# Side-chain swaps in an antibody against a BrnT family toxin

The starting design is an antibody Fv, modelled with its heavy and light variable domains set against a helix of a BrnT family toxin and the loops and strands nearby.

Target sequence: MKAAFDLILDDGSGVLPFEWDTNKDLENQKKHGISFEDAAEIFQNETLTAEDESSVGELREVSIGRLGPDGNAPLILCVVHTDRGGAYRLISARKATSHERSNFDVYFKKTYH

Starting design: VH: QVQLQESGPGLVKPSETLSLTCTVSGFSVNSVSWHWVRQAPGKGLEWLGVIYEDRTTSYNTPFTSRLTISVDTSKNQFSLKLSSVTAADTAVYYCARLEFSYKAHWGQGTLVTVSS VL: EIVLTQSPDFQSVTPKEKVTITCRASQSDDITVHWYQQKPDQSPKLLIKHDSILESGIPSRFSGSGSGTDFTLTINSLEAEDAATYYCQQFYDWLFTFGQGTKLEIK

Co-folded model of the target and the binder:
């Protein structure tokens, strides 16, 4: 079953369309404690996105971004998604590893005290 | 506007089944997952289990053989049954919505005493 | 199964002081932790979700952070109304667990 979700960007720049399989969203919540609706919110903020060639026949991207307010050591998520007709199709979401967090912080020149 | 209220007998005899119902107001019981949590007098919070939108359940390990959580959509309720109770099951029982995409909501709690 | 161990179990505190409560997860460094406050004869109240996100309506003197398996709740300037028992809680791999609780009392 497919859910659709439109993220209205807080800066007024537009709307980002999302979709996902509702069973995958539930599995993600059961496994990681993170809903896809929450995961979509990282796209309010700067993201580091790379292509993931690990999947056969479907090109996936991994986006790393902040969930919630900026501050000292904010929560960073790793979100796997693919394109579906211009929408973000979410596949998985979890807390970024320390290595992934470090790469994100370096790329965006973040320093924490 | 969302409210959760526990109901059921406050006294249960040893070896019988503890049965509680949570009535949900202002929100559909089908929309999210629902939890039962208990607290023995003077003790900490103990998670019992959850029922998800797809009606799958996950129960805390000590309760897997005794606990059943179910949903009644027509009454907008979900329920707990805990079989073969002993005095150790005396506690305040809470129903809760612990979905952190949404605000957490807890019932007021209901004391269930297991005594002869 | 993940066990959450809080420290300290009990602390007697003076108003205006900074208070730090810790929560250590027994395994897995990819969990997030949530923090609850419970006053006597009341239901628990969510303070912090996903390590550091303040729930709506919670005073800014509360903050949270996490690193690996170590998580903290901080009250930067304690108020008398903050006397309560505090619980950390996590969701991971189908199971929900609470820490054993930390009781704060006013000196």
């Amino acid at each position: 079953m497919k859910a659709a979700f439109d993220l209205i960007l807080d800066d007024g720049s537009g709307v980002l369309p999302f979709e996902w399989d509702t069973n995958k969203d539930l599995e993600n919540q059961k496994k990681h404690g993170i809903s896809f609706e929450d995961a979509a919110e990282i796209f309010q903020n700067e993201t580091l996105t790379a292509e993931d060639e690990s999947s056969v026949g479907e090109l996936r991207e991994v986006s790393i971004g902040r969930l919630g307010p900026d501050g000292n050591a904010p929560l960073i998520l790793c979100v796997v998604h693919t394109d579906r007709g211009g929408a973000y199709r979410l596949i998985s979401a979890r807390k970024a590893t320390s290595h992934e967090r470090s790469n994100f912080d370096v790329y965006f020149k973040k320093t924490y005290h | 506007q969302v409210q959760l209220q526990e109901s059921g007998p406050g006294l249960v005899k040893p070896s019988e089944t503890l049965s509680l119902t949570c009535t949900v107001s202002g929100f559909s019981v089908n929309s999210v997952s629902w939890h039962w949590v208990r607290q023995a007098p003077g003790k900490g919070l103990e998670w019992l289990g959850v029922i998800y939108e797809d009606r799958t359940t996950s129960y805390n390990t000590p309760f897997t053989s005794r606990l059943t959580i179910s949903v009644d959509t027509s009454k907008n309720q979900f329920s707990l049954k805990l079989s073969s109770v002993t005095a150790a099951d005396t506690a305040v029982y809470y129903c809760a919505r612990l979905e952190f995409s949404y605000k957490a909501h807890w019932g007021q709690g209901t004391l269930v005493t297991v005594s002869s | 199964e993940i066990v959450l161990t809080q420290s300290p179990d009990f602390q007697s505190v003076t108003p205006k002081e900074k208070v730090t409560i810790t929560c250590r997860a027994s395994q897995s460094d990819d969990i997030t932790v949530h923090w609850y406050q419970q006053k006597p004869d009341q239901s628990p109240k969510l303070l912090i979700k996903h390590d550091s996100i303040l729930e709506s309506g919670i005073p800014s003197r509360f903050s949270g952070s996490g690193s690996g398996t170590d998580f903290t709740l901080t009250i930067n300037s304690l108020e008398a109304e903050d006397a309560a028992t505090y619980y950390c809680q996590q969701f991971y791999d189908w199971l929900f667990t609470f820490g054993q609780g930390t009781k704060l009392e006013i000196k």

Every structure and binding outcome here comes from prediction rather than experiment. Antibody residues carry H: for the heavy chain or L: for the light chain, and toxin residues have no prefix. Numbering runs sequentially along each chain.

At the start, CDR-H2 lies against Leu26 and Lys30 on the helix, while CDR-H3 hydrogen-bonds to Ser35. CDR-L3 meets Lys30 and Gly33, and CDR-L1 and CDR-L2 between them reach Leu67, Gly68, Leu75 and Lys95.

## L:Thr32→Phe

L:Thr32, in CDR-L1, rests against Leu75. Is predicted binding enhanced by L:Thr32→Phe?

Yes, greatly, and this design becomes the current lead. The phenylalanine keeps Leu75 and also reaches Gly33, Ile34, Leu77 and Lys95, while L:His50 shifts from Leu75 to Ile34 and Asp38. The ring probably covers a largely nonpolar patch that threonine is too small to span.

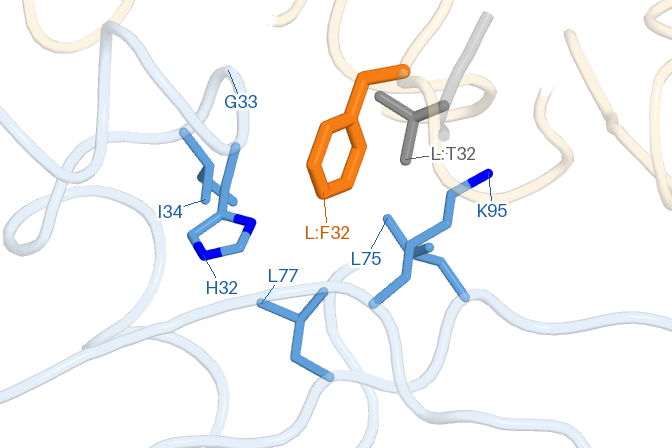
L:Thr32→Phe, with the old side chain gray, the new one orange, and toxin residues including Ile34, Leu75 and Leu77 blue. Dashes in these pictures mark polar contacts in a single prediction; the text goes by what most predictions agree on, which may be fewer bonds.

## L:Trp94→Gln

In CDR-L3, L:Trp94 lies against Lys30, and their backbones share a hydrogen bond. Is L:Trp94→Gln harmful or helpful to the modelled complex?

Helpful, so the swap joins the current lead. Glutamine keeps the same contacts. Elsewhere, H:Ser101 gains a backbone hydrogen bond to Asp38 and L:Asp93 loses one with Lys31. The contacts offer no clear explanation, though tryptophan may be bulkier than this spot suits.

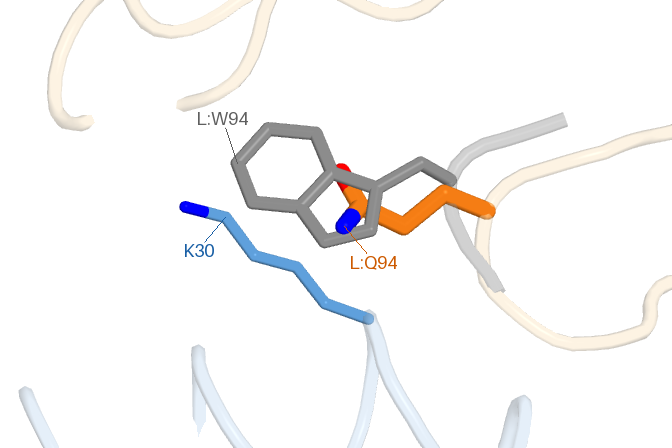
L:Trp94→Gln beside the toxin's Lys30.

## H:Asp54→Tyr

H:Asp54, in CDR-H2, touches Leu26 and forms a salt bridge with Lys30. If you tried H:Asp54→Tyr, what would you anticipate for binding?

A steep predicted decline, so the current lead stands. Tyrosine only grazes Asn23 and Leu26, and the hydrogen bond from H:Thr56 to Lys30 disappears along with the salt bridge. A neutral ring seems a poor substitute for a carboxylate next to this lysine.

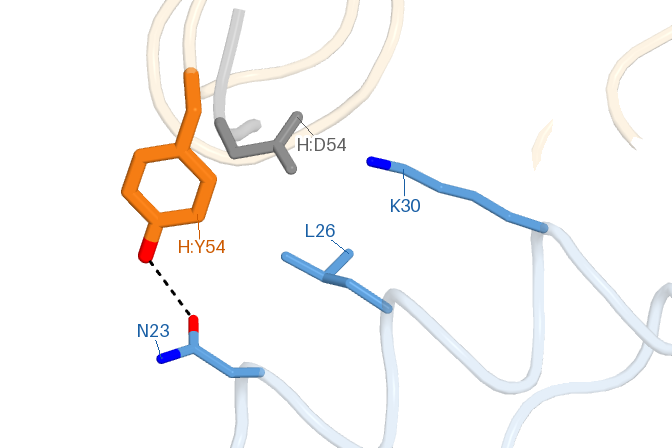
H:Asp54→Tyr with the toxin's Asn23, Leu26 and Lys30.

## H:Tyr52→Met + H:Asp54→Phe

H:Tyr52 of CDR-H2 leans on Leu26 and Lys30, the same residues that H:Asp54 engages. Is H:Tyr52→Met + H:Asp54→Phe likely to make the antibody stickier?

No, it is predicted to be far less sticky, and neither swap is kept. Methionine retains only Lys30, phenylalanine makes no lasting contact, and H:Thr56 and L:Gln94 lose their hydrogen bonds to Lys30. The missing salt bridge is a plausible cause, although methionine's share cannot be separated out.

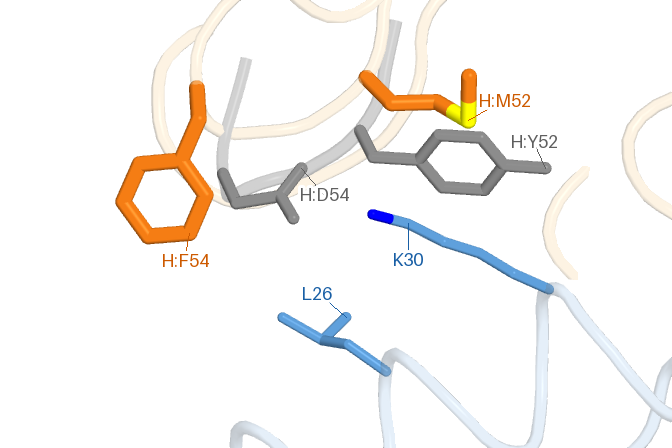
H:Tyr52→Met + H:Asp54→Phe with the toxin's Leu26 and Lys30.

## H:Tyr52→Arg + H:Glu53→Lys

H:Tyr52 contacts Leu26 and Lys30, and its neighbor H:Glu53 touches Leu26. What happens to affinity when H:Tyr52→Arg + H:Glu53→Lys is introduced?

Computed affinity falls sharply, and the pair is dropped. Arginine still meets Leu26 and Lys30 but puts a positive charge near the latter, while the new lysine finds no steady partner. Repulsion from Lys30 may explain why a more positive loop fares poorly.

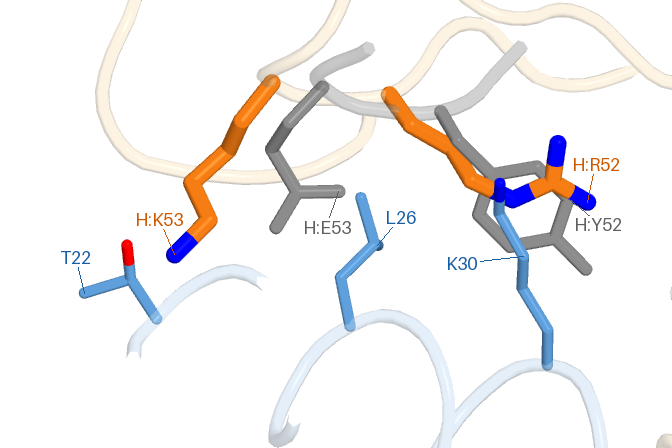
H:Tyr52→Arg + H:Glu53→Lys near the toxin's Thr22, Leu26 and Lys30.

## H:Glu53→Arg + L:Phe91→Asn

H:Glu53 sits on Leu26, while L:Phe91 of CDR-L3 touches Gln29, Lys30 and Gly33. Is binding enhanced by H:Glu53→Arg + L:Phe91→Asn?

Yes, modelled binding is enhanced, and both swaps enter the current lead. Arginine keeps Leu26 and hydrogen-bonds to the backbone of Thr22. Asparagine stays against Gly33 and bonds to its backbone, which glycine's lack of a side chain leaves accessible. Either new bond could contribute, and this design alone cannot tell them apart.

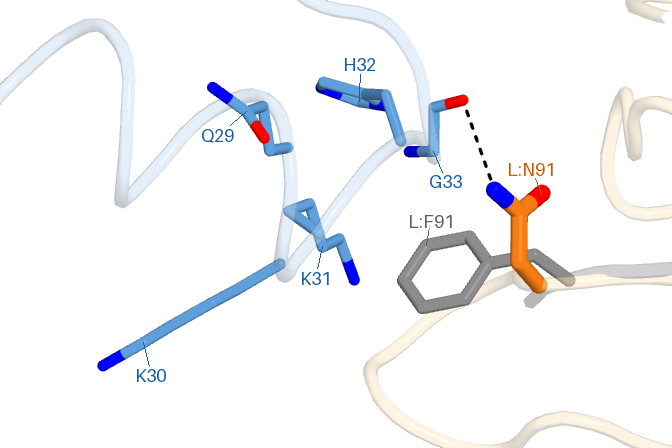
L:Phe91→Asn beside the toxin stretch from Gln29 to Gly33.

## L:Asp51→Arg

L:Asp51, in CDR-L2, makes a salt bridge with Lys95 on a toxin strand. Is L:Asp51→Arg harmful or helpful to the complex?

Very harmful in the prediction, so aspartate stays. Arginine reaches Leu75 but sits close to the positive Lys95 and Arg101, and L:Ile31 loses its backbone hydrogen bond to Lys95. The charge reversal apparently outweighs gains elsewhere, including a salt bridge between L:Lys49 and Asp38.

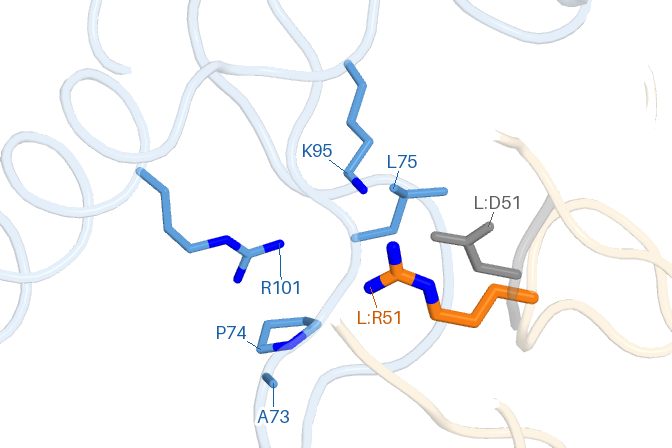
L:Asp51→Arg with toxin residues including Leu75, Lys95 and Arg101.

## H:Arg53→Pro

H:Arg53 bonds to the Thr22 backbone and rests on Leu26. What outcome would you anticipate from H:Arg53→Pro?

Essentially no change in predicted binding, and the current lead is retained. Proline keeps the Leu26 contact but cannot donate a hydrogen bond to Thr22. That bond may be worth little, or a new one from L:Asp30 to His32 may compensate.

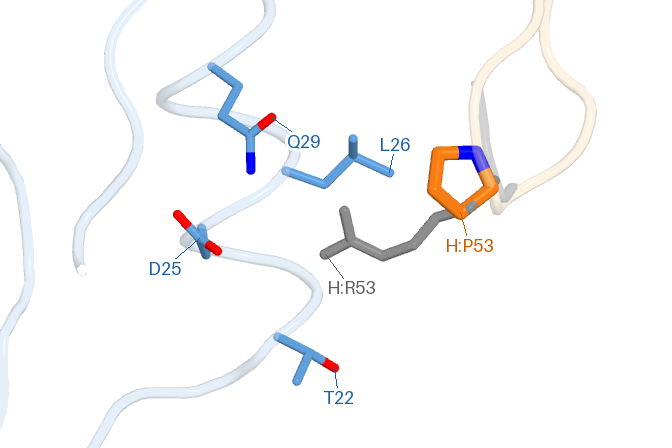
H:Arg53→Pro with the toxin's Thr22, Asp25, Leu26 and Gln29.

## L:His50→Val + L:Tyr92→Asp

L:His50 of CDR-L2 hydrogen-bonds to the Gly33 backbone and touches Ile34 and Asp38, while L:Tyr92 of CDR-L3 lies against Lys31. Is L:His50→Val + L:Tyr92→Asp likely to make the antibody stickier?

No, it is expected to be much less sticky, and the design is set aside. Valine merely brushes Leu67 and Leu75, and aspartate holds no stable contact. L:Asn91 also loses its bond to Gly33. A looser hold on this toxin loop probably matters, but neither swap can be blamed alone.

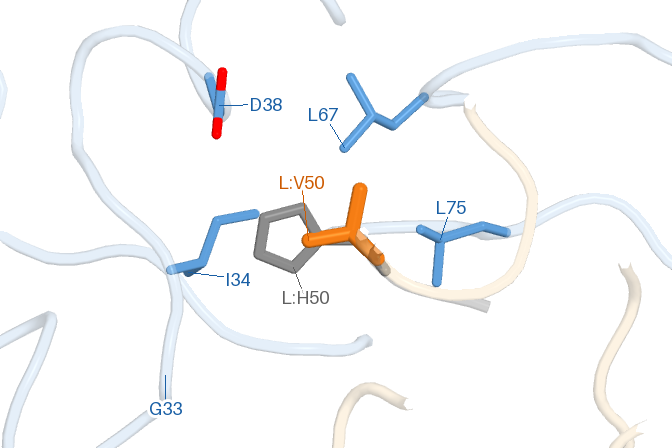
L:His50→Val among the toxin's Gly33, Ile34, Asp38, Leu67 and Leu75.

## H:Asp54→Met + L:Asp30→Tyr

H:Asp54 pairs with Lys30 and touches Leu26, whereas L:Asp30 of CDR-L1 only skims Lys95. What happens to affinity with H:Asp54→Met + L:Asp30→Tyr?

Predicted affinity falls a long way, and both aspartates stay. Methionine scarcely reaches Leu26, tyrosine still only skims Lys95, and H:Arg53 lets go of Thr22 and Leu26. The swaps are not separated here, but the result matches the other designs that remove the H:Asp54 salt bridge.

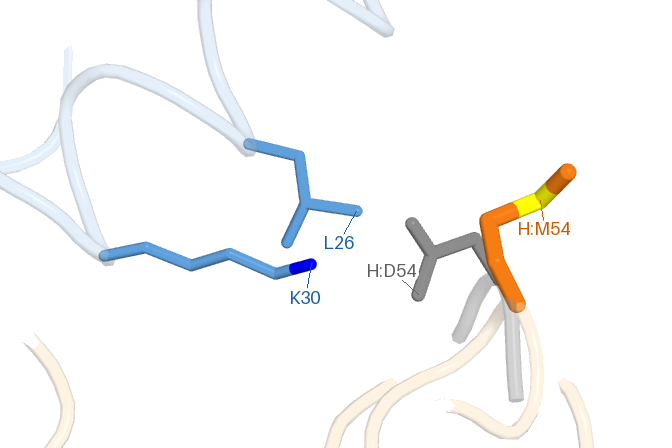
H:Asp54→Met beside the toxin's Leu26 and Lys30.

## H:Arg53→Lys

H:Arg53 spans Leu26 and the backbone of Thr22. Is binding enhanced by H:Arg53→Lys, which keeps the positive charge?

No, computed binding is essentially unaltered, and arginine remains. Lysine makes no persistent contact, suggesting that the arginine's contacts are dispensable. This tolerance also points to H:Tyr52→Arg as the likelier problem in the earlier design that paired it with a lysine here.

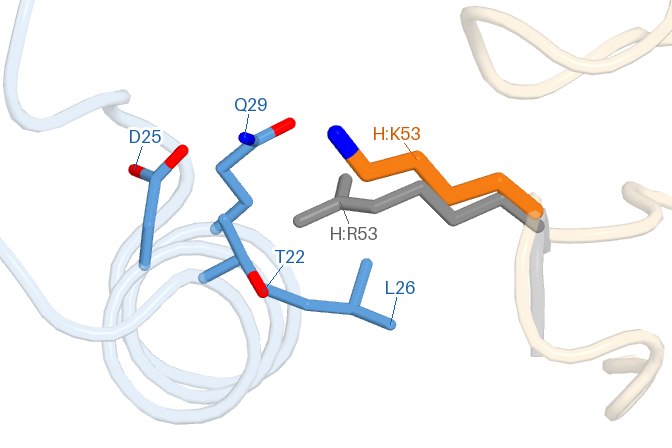
H:Arg53→Lys near the toxin's Thr22, Asp25, Leu26 and Gln29.

## H:Arg53→Val

H:Arg53→Val replaces the long side chain touching Thr22 and Leu26 with a short, branched one. Is that harmful or helpful to the modelled complex?

Neither: it is roughly neutral and is not carried forward. Like proline, valine keeps Leu26 and gives up Thr22, while L:Asp30 gains a hydrogen bond to His32. The position appears to accept very different shapes.

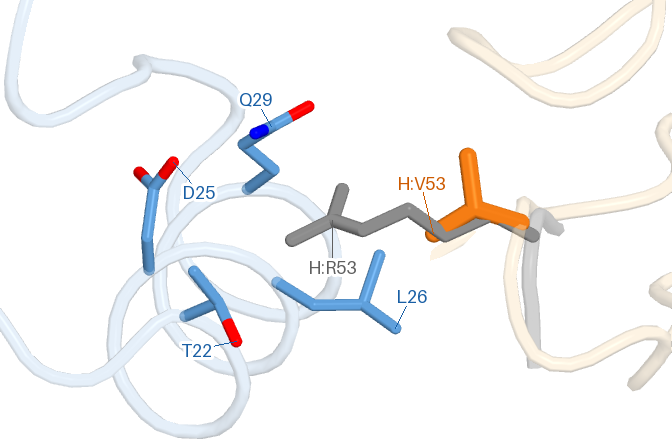
H:Arg53→Val alongside the toxin's Thr22, Asp25, Leu26 and Gln29.

## L:Asp30→Asn + L:Asp93→Ala

L:Asp30 has only a glancing contact with Lys95, while the backbone of L:Asp93, in CDR-L3, hydrogen-bonds to those of Lys30 and Lys31. If you tried L:Asp30→Asn + L:Asp93→Ala, what would you anticipate?

A decline in predicted binding, so the current lead holds. Asparagine settles against Lys95, but alanine loses the backbone bonds and only grazes Lys30 and Lys31. The L:Asp93 side chain may help position its loop, or removing negative charge near these lysines may be costly. The paired swaps leave the cause open.

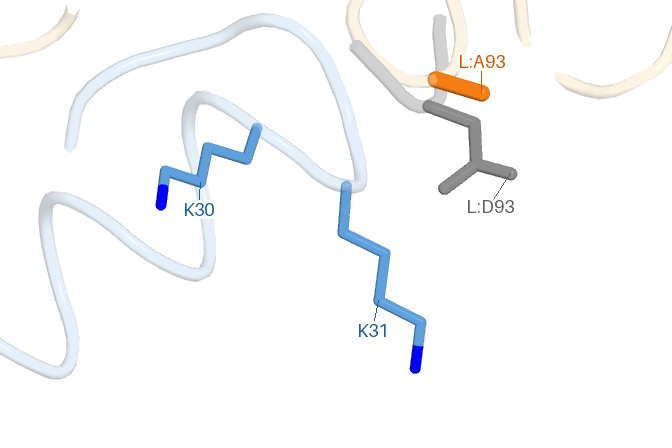
L:Asp93→Ala with the toxin's Lys30 and Lys31.

## H:Arg53→Glu + H:Phe100→Ser

H:Arg53 contacts Thr22 and Leu26, and H:Phe100 of CDR-H3 just brushes Asp38. Is H:Arg53→Glu + H:Phe100→Ser likely to make the antibody stickier?

No, predicted binding is about the same, and neither swap is adopted. Glutamate rests on Leu26, serine still brushes Asp38, and H:Ser101 trades its bond to Asp38 for one to Ser35. Since the starting glutamate returns without evident cost, L:Phe91→Asn probably supplies the earlier paired gain, unless the new serine masks a loss.

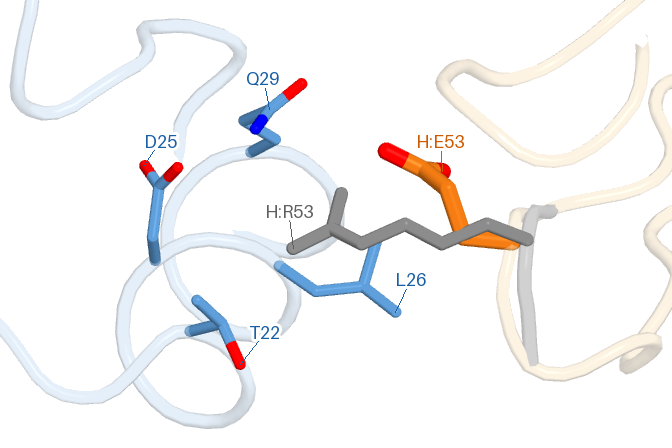
H:Arg53→Glu with the toxin's Thr22, Asp25, Leu26 and Gln29.

## H:Tyr52→Trp + L:Gln94→Tyr

H:Tyr52 covers Leu26 and Lys30, while L:Gln94 touches Lys30 and bonds to it backbone to backbone. What happens to affinity when H:Tyr52→Trp + L:Gln94→Tyr is introduced?

Modelled affinity holds steady, and the current lead is unchanged. Both replacements preserve those contacts, although L:Asn91 loses its hold on Gly33. Each site seems able to take these aromatic rings, but the contacts do not explain why the loss at Gly33 has no net cost.

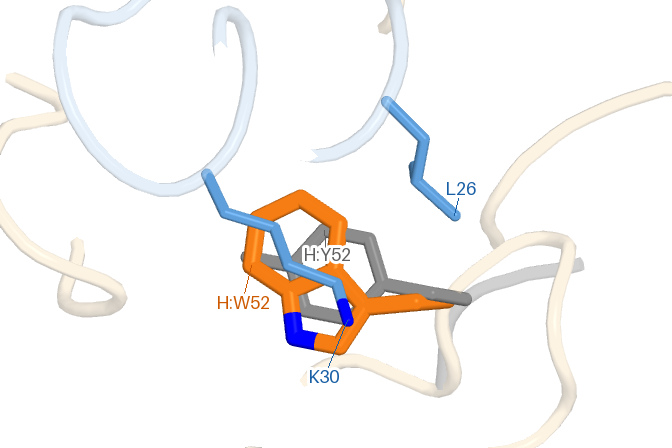
H:Tyr52→Trp beside the toxin's Leu26 and Lys30.

## L:Phe32→Trp

L:Phe32 now nestles among His32, Gly33, Ile34, Leu75, Leu77 and Lys95. Is binding enhanced by L:Phe32→Trp?

No, predicted binding is greatly diminished, so phenylalanine stays. Tryptophan reaches the same patch and hydrogen-bonds to the His32 backbone. However, L:Asn91 no longer sits snugly against Gly33, L:Asp93 loses its bond with Lys31, and H:Glu99 leaves Gln29. The larger ring may push neighboring loops out of position.

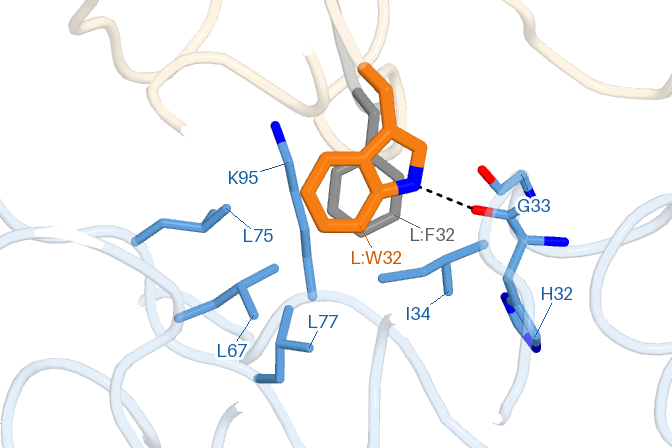
L:Phe32→Trp among toxin residues including His32, Ile34, Leu75, Leu77 and Lys95.

## L:Gln94→Met

L:Gln94 lies along Lys30, with a hydrogen bond between their backbones. Is L:Gln94→Met harmful or helpful to the complex?

Neither, as the prediction is roughly neutral, and glutamine is kept. Methionine makes the same contacts, and L:Asp30 gains a hydrogen bond to His32. Glutamine's amide therefore seems unnecessary, and its earlier advantage may come from removing tryptophan.

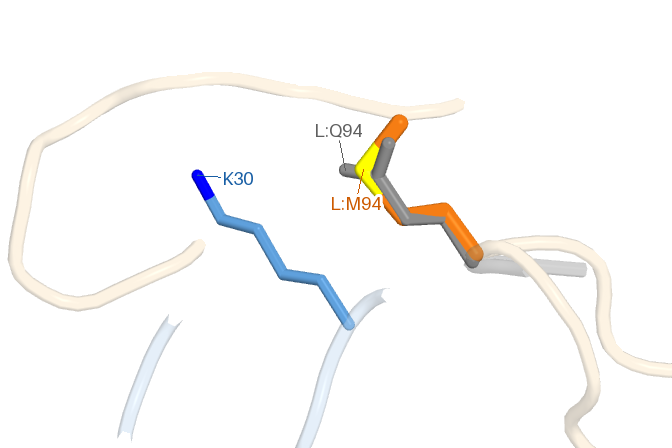
L:Gln94→Met next to the toxin's Lys30.

## Which design comes out ahead?

The best design carries L:Thr32→Phe + L:Trp94→Gln + H:Glu53→Arg + L:Phe91→Asn. It is predicted to bind far better than the start, and its interface is modelled with confidence.

Final design: VH: QVQLQESGPGLVKPSETLSLTCTVSGFSVNSVSWHWVRQAPGKGLEWLGVIYRDRTTSYNTPFTSRLTISVDTSKNQFSLKLSSVTAADTAVYYCARLEFSYKAHWGQGTLVTVSS VL: EIVLTQSPDFQSVTPKEKVTITCRASQSDDIFVHWYQQKPDQSPKLLIKHDSILESGIPSRFSGSGSGTDFTLTINSLEAEDAATYYCQQNYDQLFTFGQGTKLEIK

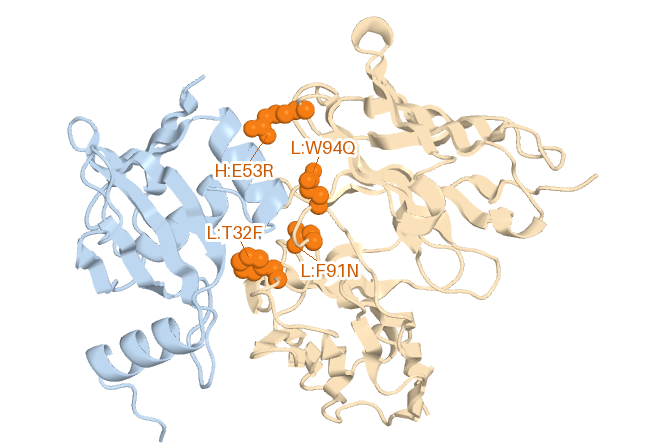
The whole final complex, with the toxin pale blue, the antibody pale orange, and side chains that differ from the start as orange spheres.

## What does this toxin want from a binder?

The predictions favor acidic partners for the toxin's lysines, with H:Asp54 facing Lys30 and L:Asp51 facing Lys95. They also favor a nonpolar ring of matching size against Ile34, Leu75 and Leu77, where L:Phe32 does far better than either threonine or tryptophan.

Along the toxin backbone from Lys30 to Gly33, they generally favor hydrogen bonds from the polar side chains of L:His50 and L:Asn91 and from the backbone of L:Asp93. An aromatic residue at H:52 suits Leu26 and Lys30. These preferences rest on paired swaps and are less certain. H:53 is permissive, and L:94 accepts glutamine, methionine and apparently tyrosine.

The predictions argue against replacing H:Asp54 with a neutral, bulky side chain, placing positive charge close to Lys30 or Lys95, and using tryptophan at L:32 or L:94.